# Design review: a nanobody against Bacteroidota phosphoribosylanthranilate isomerase

The nanobody covered a surface of phosphoribosylanthranilate isomerase made mostly of loops, with several strand residues and a short stretch of helix. This patch of the Bacteroidota enzyme offered exposed backbone, acidic side chains and some hydrophobic surface. All structures and binding effects described here were computed, and none was measured.

Target sequence: MLKTKVKASSITNLTDARYFAAMGVEWLGFNLNSKEADVISTENFKEIEEWVEGVQIVAEYGDESWEKIREGVEEVVPNVVQLGGNYGVDEMLELPASVGVIKEIVIDQSSQPRDLLETMEEMEGHVQAYVLNFSANQINWQNLEQGKPFSVKDLTSMADQFPILIEMDLDVPQLEKCLQLEQLEGITVKGGEEEKTGFKSFDELDDFFDALMP

Starting nanobody (VHH): QVQLVESGGSLVQPGGSLRLSCAASGRTDLIKTMGWFRQAPGKEREFVAAISLSSGSTNYADSAKGRFTLSRDNTKNTVYLQMNSLKPDDTAVYYCAASRSRRIPVRPNLFNYWGQGTQVTVSS

Computed backbone of the complex, before any changes:
Amino acid sequence: MLKTKVKASSITNLTDARYFAAMGVEWLGFNLNSKEADVISTENFKEIEEWVEGVQIVAEYGDESWEKIREGVEEVVPNVVQLGGNYGVDEMLELPASVGVIKEIVIDQSSQPRDLLETMEEMEGHVQAYVLNFSANQINWQNLEQGKPFSVKDLTSMADQFPILIEMDLDVPQLEKCLQLEQLEGITVKGGEEEKTGFKSFDELDDFFDALMP
Amino acid sequence: QVQLVESGGSLVQPGGSLRLSCAASGRTDLIKTMGWFRQAPGKEREFVAAISLSSGSTNYADSAKGRFTLSRDNTKNTVYLQMNSLKPDDTAVYYCAASRSRRIPVRPNLFNYWGQGTQVTVSS
């Protein structure tokens, strides 16, 4: 078992899906937001899903229209949907009872812990976890150490109250600092083509996962 | 880093009683709700009962009301499920589960931590 829960995100192919599943990640995420360049087809999603076991399959819809999300879930019933858009609890209740929800919140320089806590509190009891996406606006661990947009202490305070996964580009030393924060529900690791993920090869991913092994 | 360990599962006759316990360890300050699910062969995991660790509020599935009682030991982060008047339909693996939500969820995917399960068999 890994030292923390891991969500692999934006998986596009079977080789990556099987790699992450073998490493013991909790979630495998596949981008189904038609507005994004790295979207995969429903057919590819079904094909990859068929060949992996032991993980929660996540359909990542970002800010997709609710109509398309509802239709997509009926066509492919994932274990979890990841939602980035401004959807209400009433919409989440339309999902089949078997489908969990991960809420993605994109962090920018105006993000404040008070506002984030309010958002998470409104959805409490209806979402499985919250992904705080720092990487979308290139916020790294050093920025949090400098308190921008908020501090590591602010992050741990929020993680004491809500199940938080962080999406952030971490090198191994930064990962090791992050692992000391036991309040975090977990971290994310991007899949996809080598040059897009920040990892050039499985060798680099192996080093990262070596730090996650007990 | 929360671990849940169930105990108390056994073979009992119809009409009998069992007491299940679940002890939480590790970062137990992170959990707000503890409860029980069960899964019979060929069926989906279903909610049985859960309790808020802060308020003591409880929620029971209809199948459990009147026969099962959920209680807790606040000092040890342990919950108990007293099951009375057991029926063959109660045969299942019973799982302890914990949620980081103060609102008691009933869907399995809304619970963050799970035990390995304990078998309850009701048969003559």

CDR3 supplied most of the starting interface, reaching the target loops around Ser98, Gly125 and Glu185, while CDR1 lay against target Asp160. Each variant was made from, and compared with, the best design so far, called the template.

## 1. Ser52 to Asn and Asn109 to Phe

Binder Ser52, in CDR2, had no steady target contact. Asn109, in CDR3, hydrogen-bonded to the backbone of target Ser98, rested on Gly100 and used its own backbone to bond to Gln128.

The pair was predicted to improve binding and became the template. Asn52 also lacked a steady contact, while Phe109 lay against target Val99 and Gly100, and binder Leu110 gained contact with target Gly125. Burial of the aromatic ring plausibly helped, although neither substitution was tested alone.

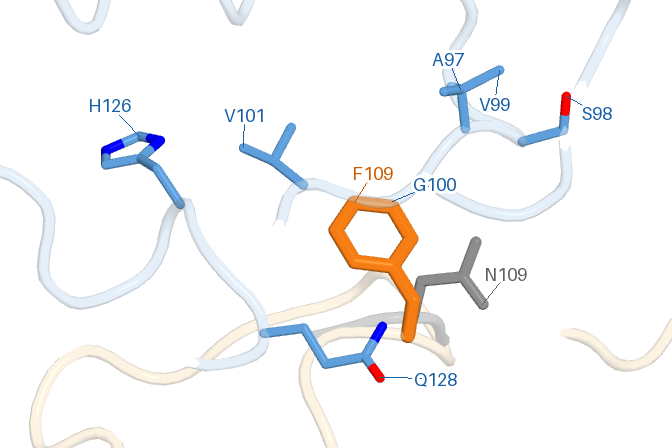
Binder Asn109 to Phe near target Ser98, Val99 and Gly100, with the old side chain gray, the new one orange and target residues blue. Here and below, any dashes link polar atoms that lie close in one sampled model; the discussion ignores those that don't recur across predictions.

## 2. Asn112 to Asp

In CDR3, Asn112 hydrogen-bonded through its backbone to target Lys5 and through its side chain to the backbone of target Gln128.

The variant was predicted to bind much more weakly and was discarded. It had no reliable pose. Aspartate resembles asparagine in shape but lacks the amide hydrogens, so it probably could not donate a bond to the target backbone.

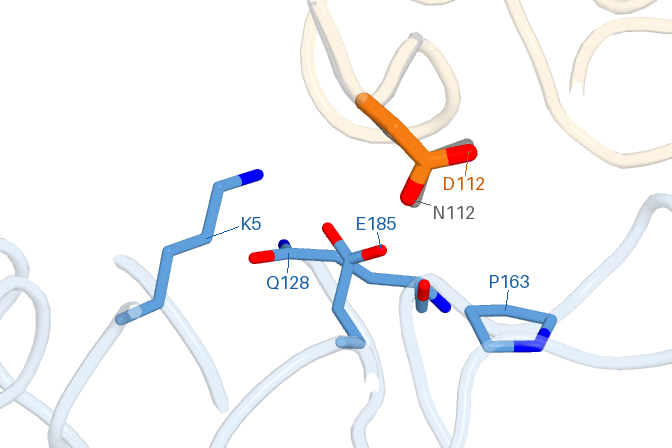
Binder Asn112 to Asp, overlaid on the template's pose beside target Lys5, Gln128 and Glu185.

## 3. Arg100 to Tyr

Arg100, in CDR3, hydrogen-bonded to the target backbone at Ala159, Phe162 and Gln183, lay against Pro163 and formed a salt bridge with Glu185.

Tyrosine was predicted to weaken binding greatly, and the template stayed. The complex could not be modelled with confidence. A neutral phenol was unlikely to replace a guanidinium group, which can pair with an acid while donating bonds to surrounding carbonyls.

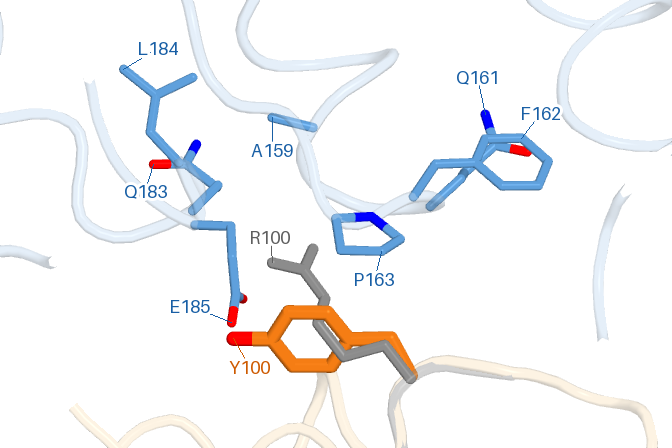
Binder Arg100 to Tyr, overlaid on the template's pose among target Ala159, Phe162, Gln183 and Glu185.

## 4. Arg103 to His and Asn112 to Tyr

Both positions lay in CDR3. Arg103 hydrogen-bonded to the backbone of target Glu124, and Asn112 linked target Lys5 and Gln128.

Together the substitutions were predicted to impair binding severely, and neither was kept. No dependable pose emerged. Replacing the small amide at 112 with a bulky ring was a plausible cause, but the histidine's share could not be separated.

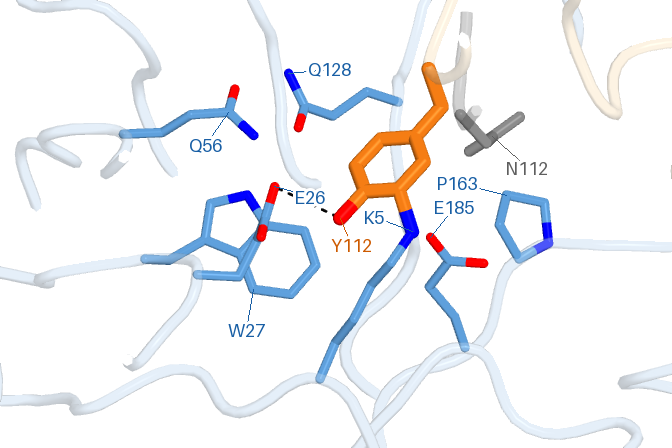
Binder Asn112 to Tyr with target Lys5, Trp27, Gln128 and Glu185.

## 5. Lys32 to Leu and Leu110 to Ile

Lys32, in CDR1, only grazed target Asp160. Leu110, in CDR3, sat against target Gly125, His126 and Val127.

This variant was predicted to bind far more weakly and was set aside. Its placement on the target was uncertain. Isoleucine branches closer to the backbone and may have fitted the loop poorly, while removing a positive charge near the aspartate may also have mattered.

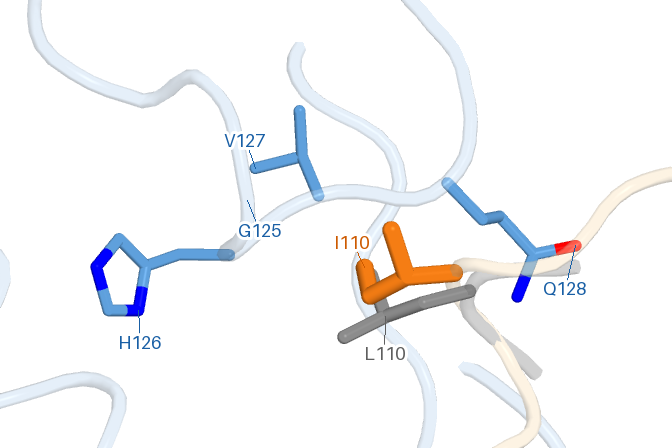
Binder Leu110 to Ile beside target Gly125, His126 and Val127.

## 6. Tyr113 to Phe

Tyr113, in CDR3, hydrogen-bonded to target Glu185, the acid also engaged by binder Arg100.

The substitution was predicted to weaken binding sharply, so tyrosine stayed. There was no trustworthy pose to inspect. Because phenylalanine lacks only the hydroxyl, the result suggested that this group and its bond to the glutamate were important.

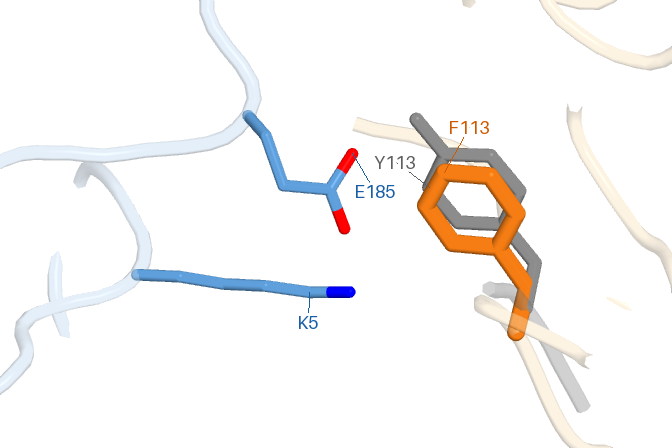
Binder Tyr113 to Phe with target Lys5 and Glu185.

## 7. Arg107 to Trp

Arg107, in CDR3, leaned on target Ala97 without forming a salt bridge.

Tryptophan was predicted to impair binding greatly and was dropped. The nanobody could not be placed reliably. The large, rigid indole may have been hard to accommodate against this target loop.

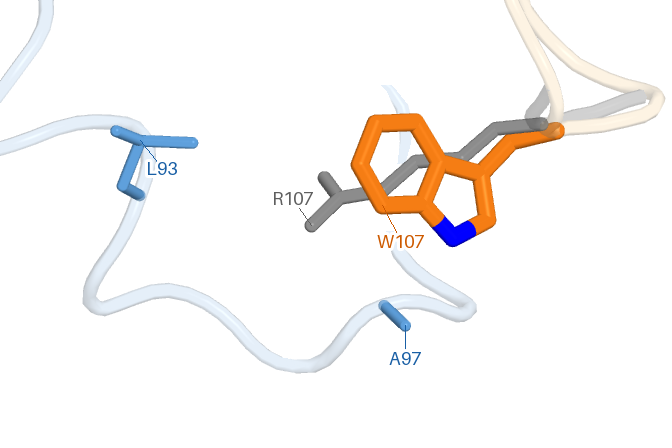
Binder Arg107 to Trp, overlaid on the template's pose near target Leu93 and Ala97.

## 8. Arg107 to Asn

The same binder arginine, resting on target Ala97, was next exchanged for a short, neutral amide.

The variant was predicted to bind much more tightly and became the template. Asn107 hydrogen-bonded to the backbone of target Ala97 and Val99 and lay against Ser98. Binder Phe109 shifted from target Val99 and Gly100 to Asn79 and Val80. Binder Tyr113 gained contact with target Lys5, while binder Leu110 left target Gly125. The shorter side chain probably put its polar group where the loop backbone could use it and let neighboring residues resettle.

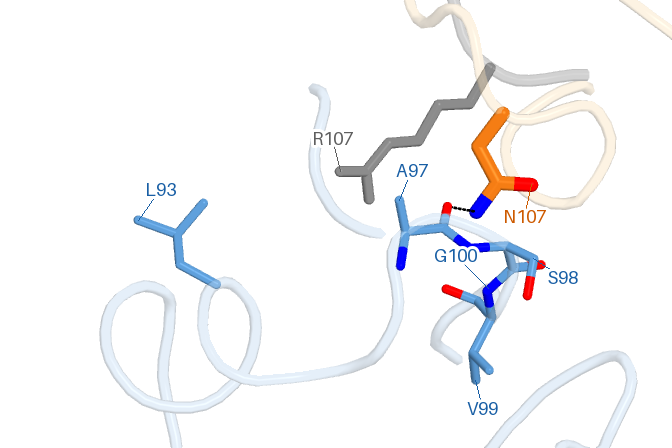
Binder Arg107 to Asn beside target Ala97, Ser98 and Val99.

## 9. Leu110 to Ile and Phe111 to Arg

Of these CDR3 neighbors, Leu110 rested on target His126 and Val127, while Phe111 only brushed target Gln128.

The combination was predicted to weaken binding severely and was not adopted. It gave no credible pose. Both variants containing Ile110 had now fared poorly, which cast suspicion on its branching, though each carried another substitution.

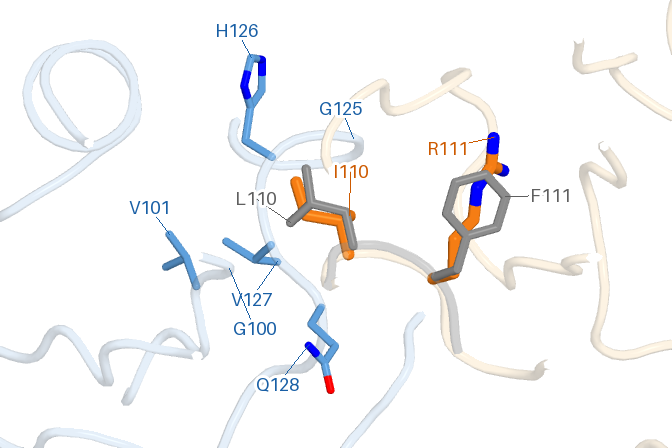
Binder Leu110 to Ile and Phe111 to Arg near target His126, Val127 and Gln128.

## 10. Phe109 to Thr

In the current template, CDR3's Phe109 lay against target Gln56, Asn79 and Val80, and its backbone bonded to target Gln128.

With threonine, the nanobody was predicted to bind far more weakly, so phenylalanine remained. Thr109 kept the backbone bond but touched target Gly100 in place of the ring's partners. Binder Asn107 lost its packing against target Ser98 and its bond to Val99, and binder Tyr113 parted from target Lys5. Threonine was probably too small to fill the ring's site and support the surrounding contacts.

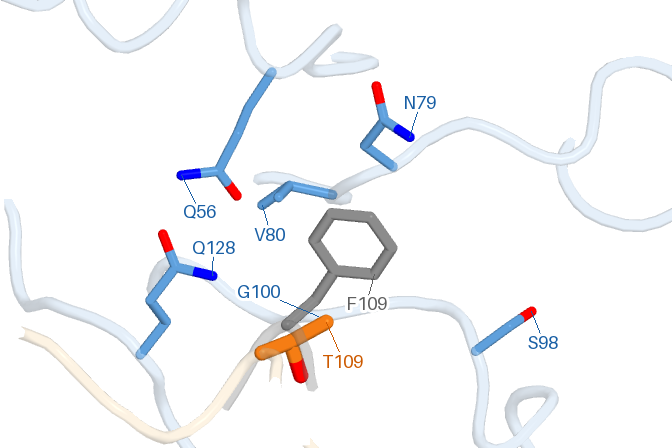
Binder Phe109 to Thr with target Gln56, Asn79, Val80 and Gly100.

## 11. Ser101 to Ile and Asn112 to Phe

Ser101, in CDR3, hydrogen-bonded to the backbone of target Gly125. Binder Asn112 still bonded to target Lys5 and Gln128.

These substitutions were predicted to impair binding heavily, leaving the template unchanged. The bound arrangement was unresolved. Both replaced a small hydrogen-bonding side chain with a larger nonpolar one, so either could have left target backbone without a partner.

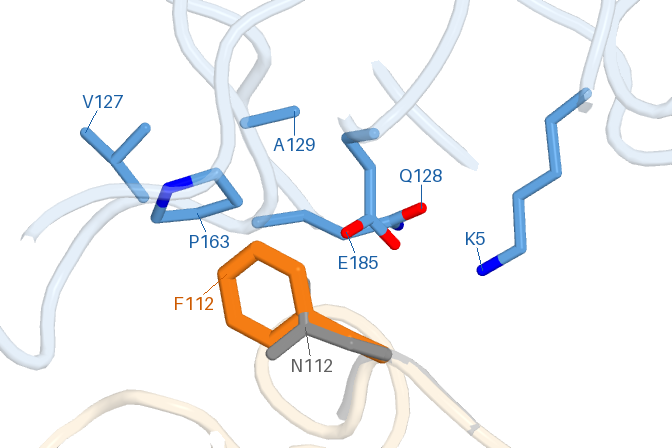
Binder Asn112 to Phe, overlaid on the template's pose near target Lys5, Gln128 and Pro163.

## 12. Phe111 to Arg

Binder Phe111, in marginal contact with target Gln128, was now changed alone.

Arginine was predicted to weaken binding and was not retained. Its contact with the glutamine was just as marginal, so the interface did not explain the loss; the ring may have supported the shape of CDR3. The larger loss in variant 9, made from the same template, suggested that Ile110 had added harm there.

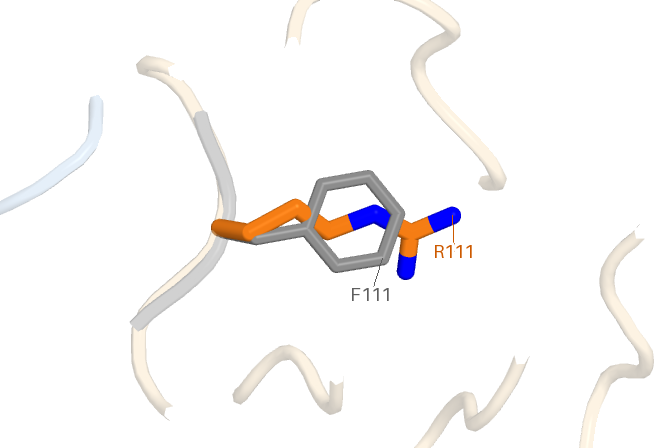
Binder Phe111 to Arg, with no target residue near enough to be drawn.

## 13. Arg103 to Ala

In this template, Arg103 of CDR3 rested against target Gly125.

Alanine was predicted to strengthen binding and was carried forward. Ala103 scarcely reached the glycine, while binder framework residue Gln1 gained a backbone-to-backbone hydrogen bond with target Glu182. The local contacts did not explain the gain, though removing a long, flexible side chain may have let the nanobody settle differently.

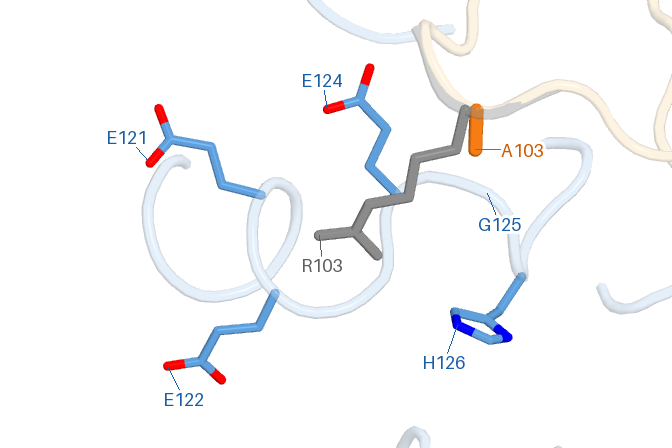
Binder Arg103 to Ala near target Glu124, Gly125 and His126.

## 14. Asn107 to Arg

Binder Asn107 now hydrogen-bonded to the backbone of target Ala97, Ser98 and Val99 and lay against Ser98. This substitution restored the starting residue.

The reversion was predicted to bind much more weakly, and asparagine stayed. Arg107 merely touched target Ala97, and binder Arg100 lost its bond to target Asp160 and its packing against Phe162. Binder Gln1 switched from target Glu182 to Leu184. New contacts from binder Arg27 to target Glu182 and binder Phe109 to target Val99 evidently did not compensate. As in variant 8, a compact amide appeared to suit this loop.

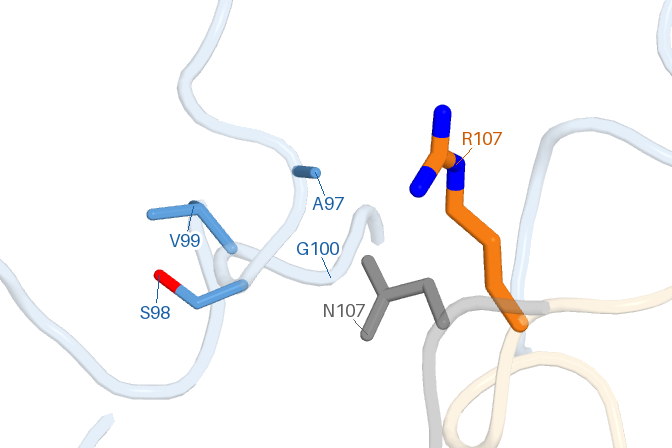
Binder Asn107 to Arg beside target Ala97, Ser98 and Val99.

## 15. Leu30 to His

Leu30, in CDR1, lay against target Asp160 and Gln183.

Histidine was predicted to leave binding about the same, and the template was kept. His30 hydrogen-bonded to the aspartate and still touched the glutamine. Binder Ser101 gained a hydrogen bond to target Glu124, and binder Arg102 a salt bridge with target Glu121, but binder Gln1 lost its bond to target Glu182. The new polar contacts may only have offset that loss and the cost of displacing water.

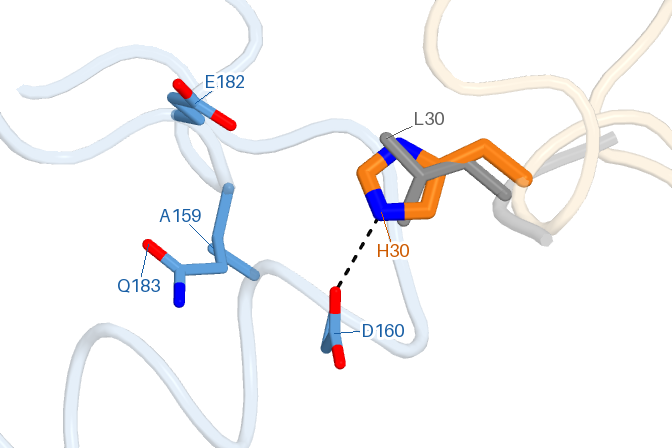
Binder Leu30 to His with target Asp160, Glu182 and Gln183.

## The resulting design and what the target favored

The best design was variant 13, carrying Ser52 to Asn, Arg103 to Ala, Arg107 to Asn and Asn109 to Phe. It was predicted to bind much more tightly than the starting nanobody, with a confidently modelled interface.

Final nanobody: QVQLVESGGSLVQPGGSLRLSCAASGRTDLIKTMGWFRQAPGKEREFVAAINLSSGSTNYADSAKGRFTLSRDNTKNTVYLQMNSLKPDDTAVYYCAASRSRAIPVNPFLFNYWGQGTQVTVSS

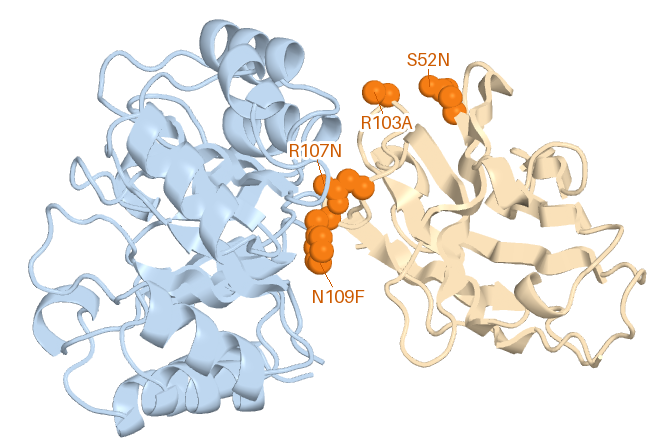
The final complex, with the target pale blue, the binder pale orange and side chains that differ from the start as orange spheres.

The predictions favored a CDR3 that hydrogen-bonded to exposed target backbone. On the binder, that meant asparagine at 107 for the target loop from Ala97 to Val99, asparagine at 112 for target Gln128, and arginine at 100 for the backbone around target Phe162. Target Glu185 was best served by that arginine together with the hydroxyl of binder Tyr113. Binder Ser101, Arg102 and Arg27 added polar contacts, though their individual value was not tested.

For packing, the predictions preferred an aromatic ring at binder position 109, leucine at 110 and phenylalanine at 111. Alanine served better than arginine at 103, position 30 accepted leucine or histidine, and the contribution of Asn52 remained unknown. They argued against bulky residues at 107, an acid or aromatic ring at 112, branching close to the backbone at 109 or 110, and removing either partner of target Glu185, although the evidence on Ile110 and on rings at 112 came only from paired substitutions.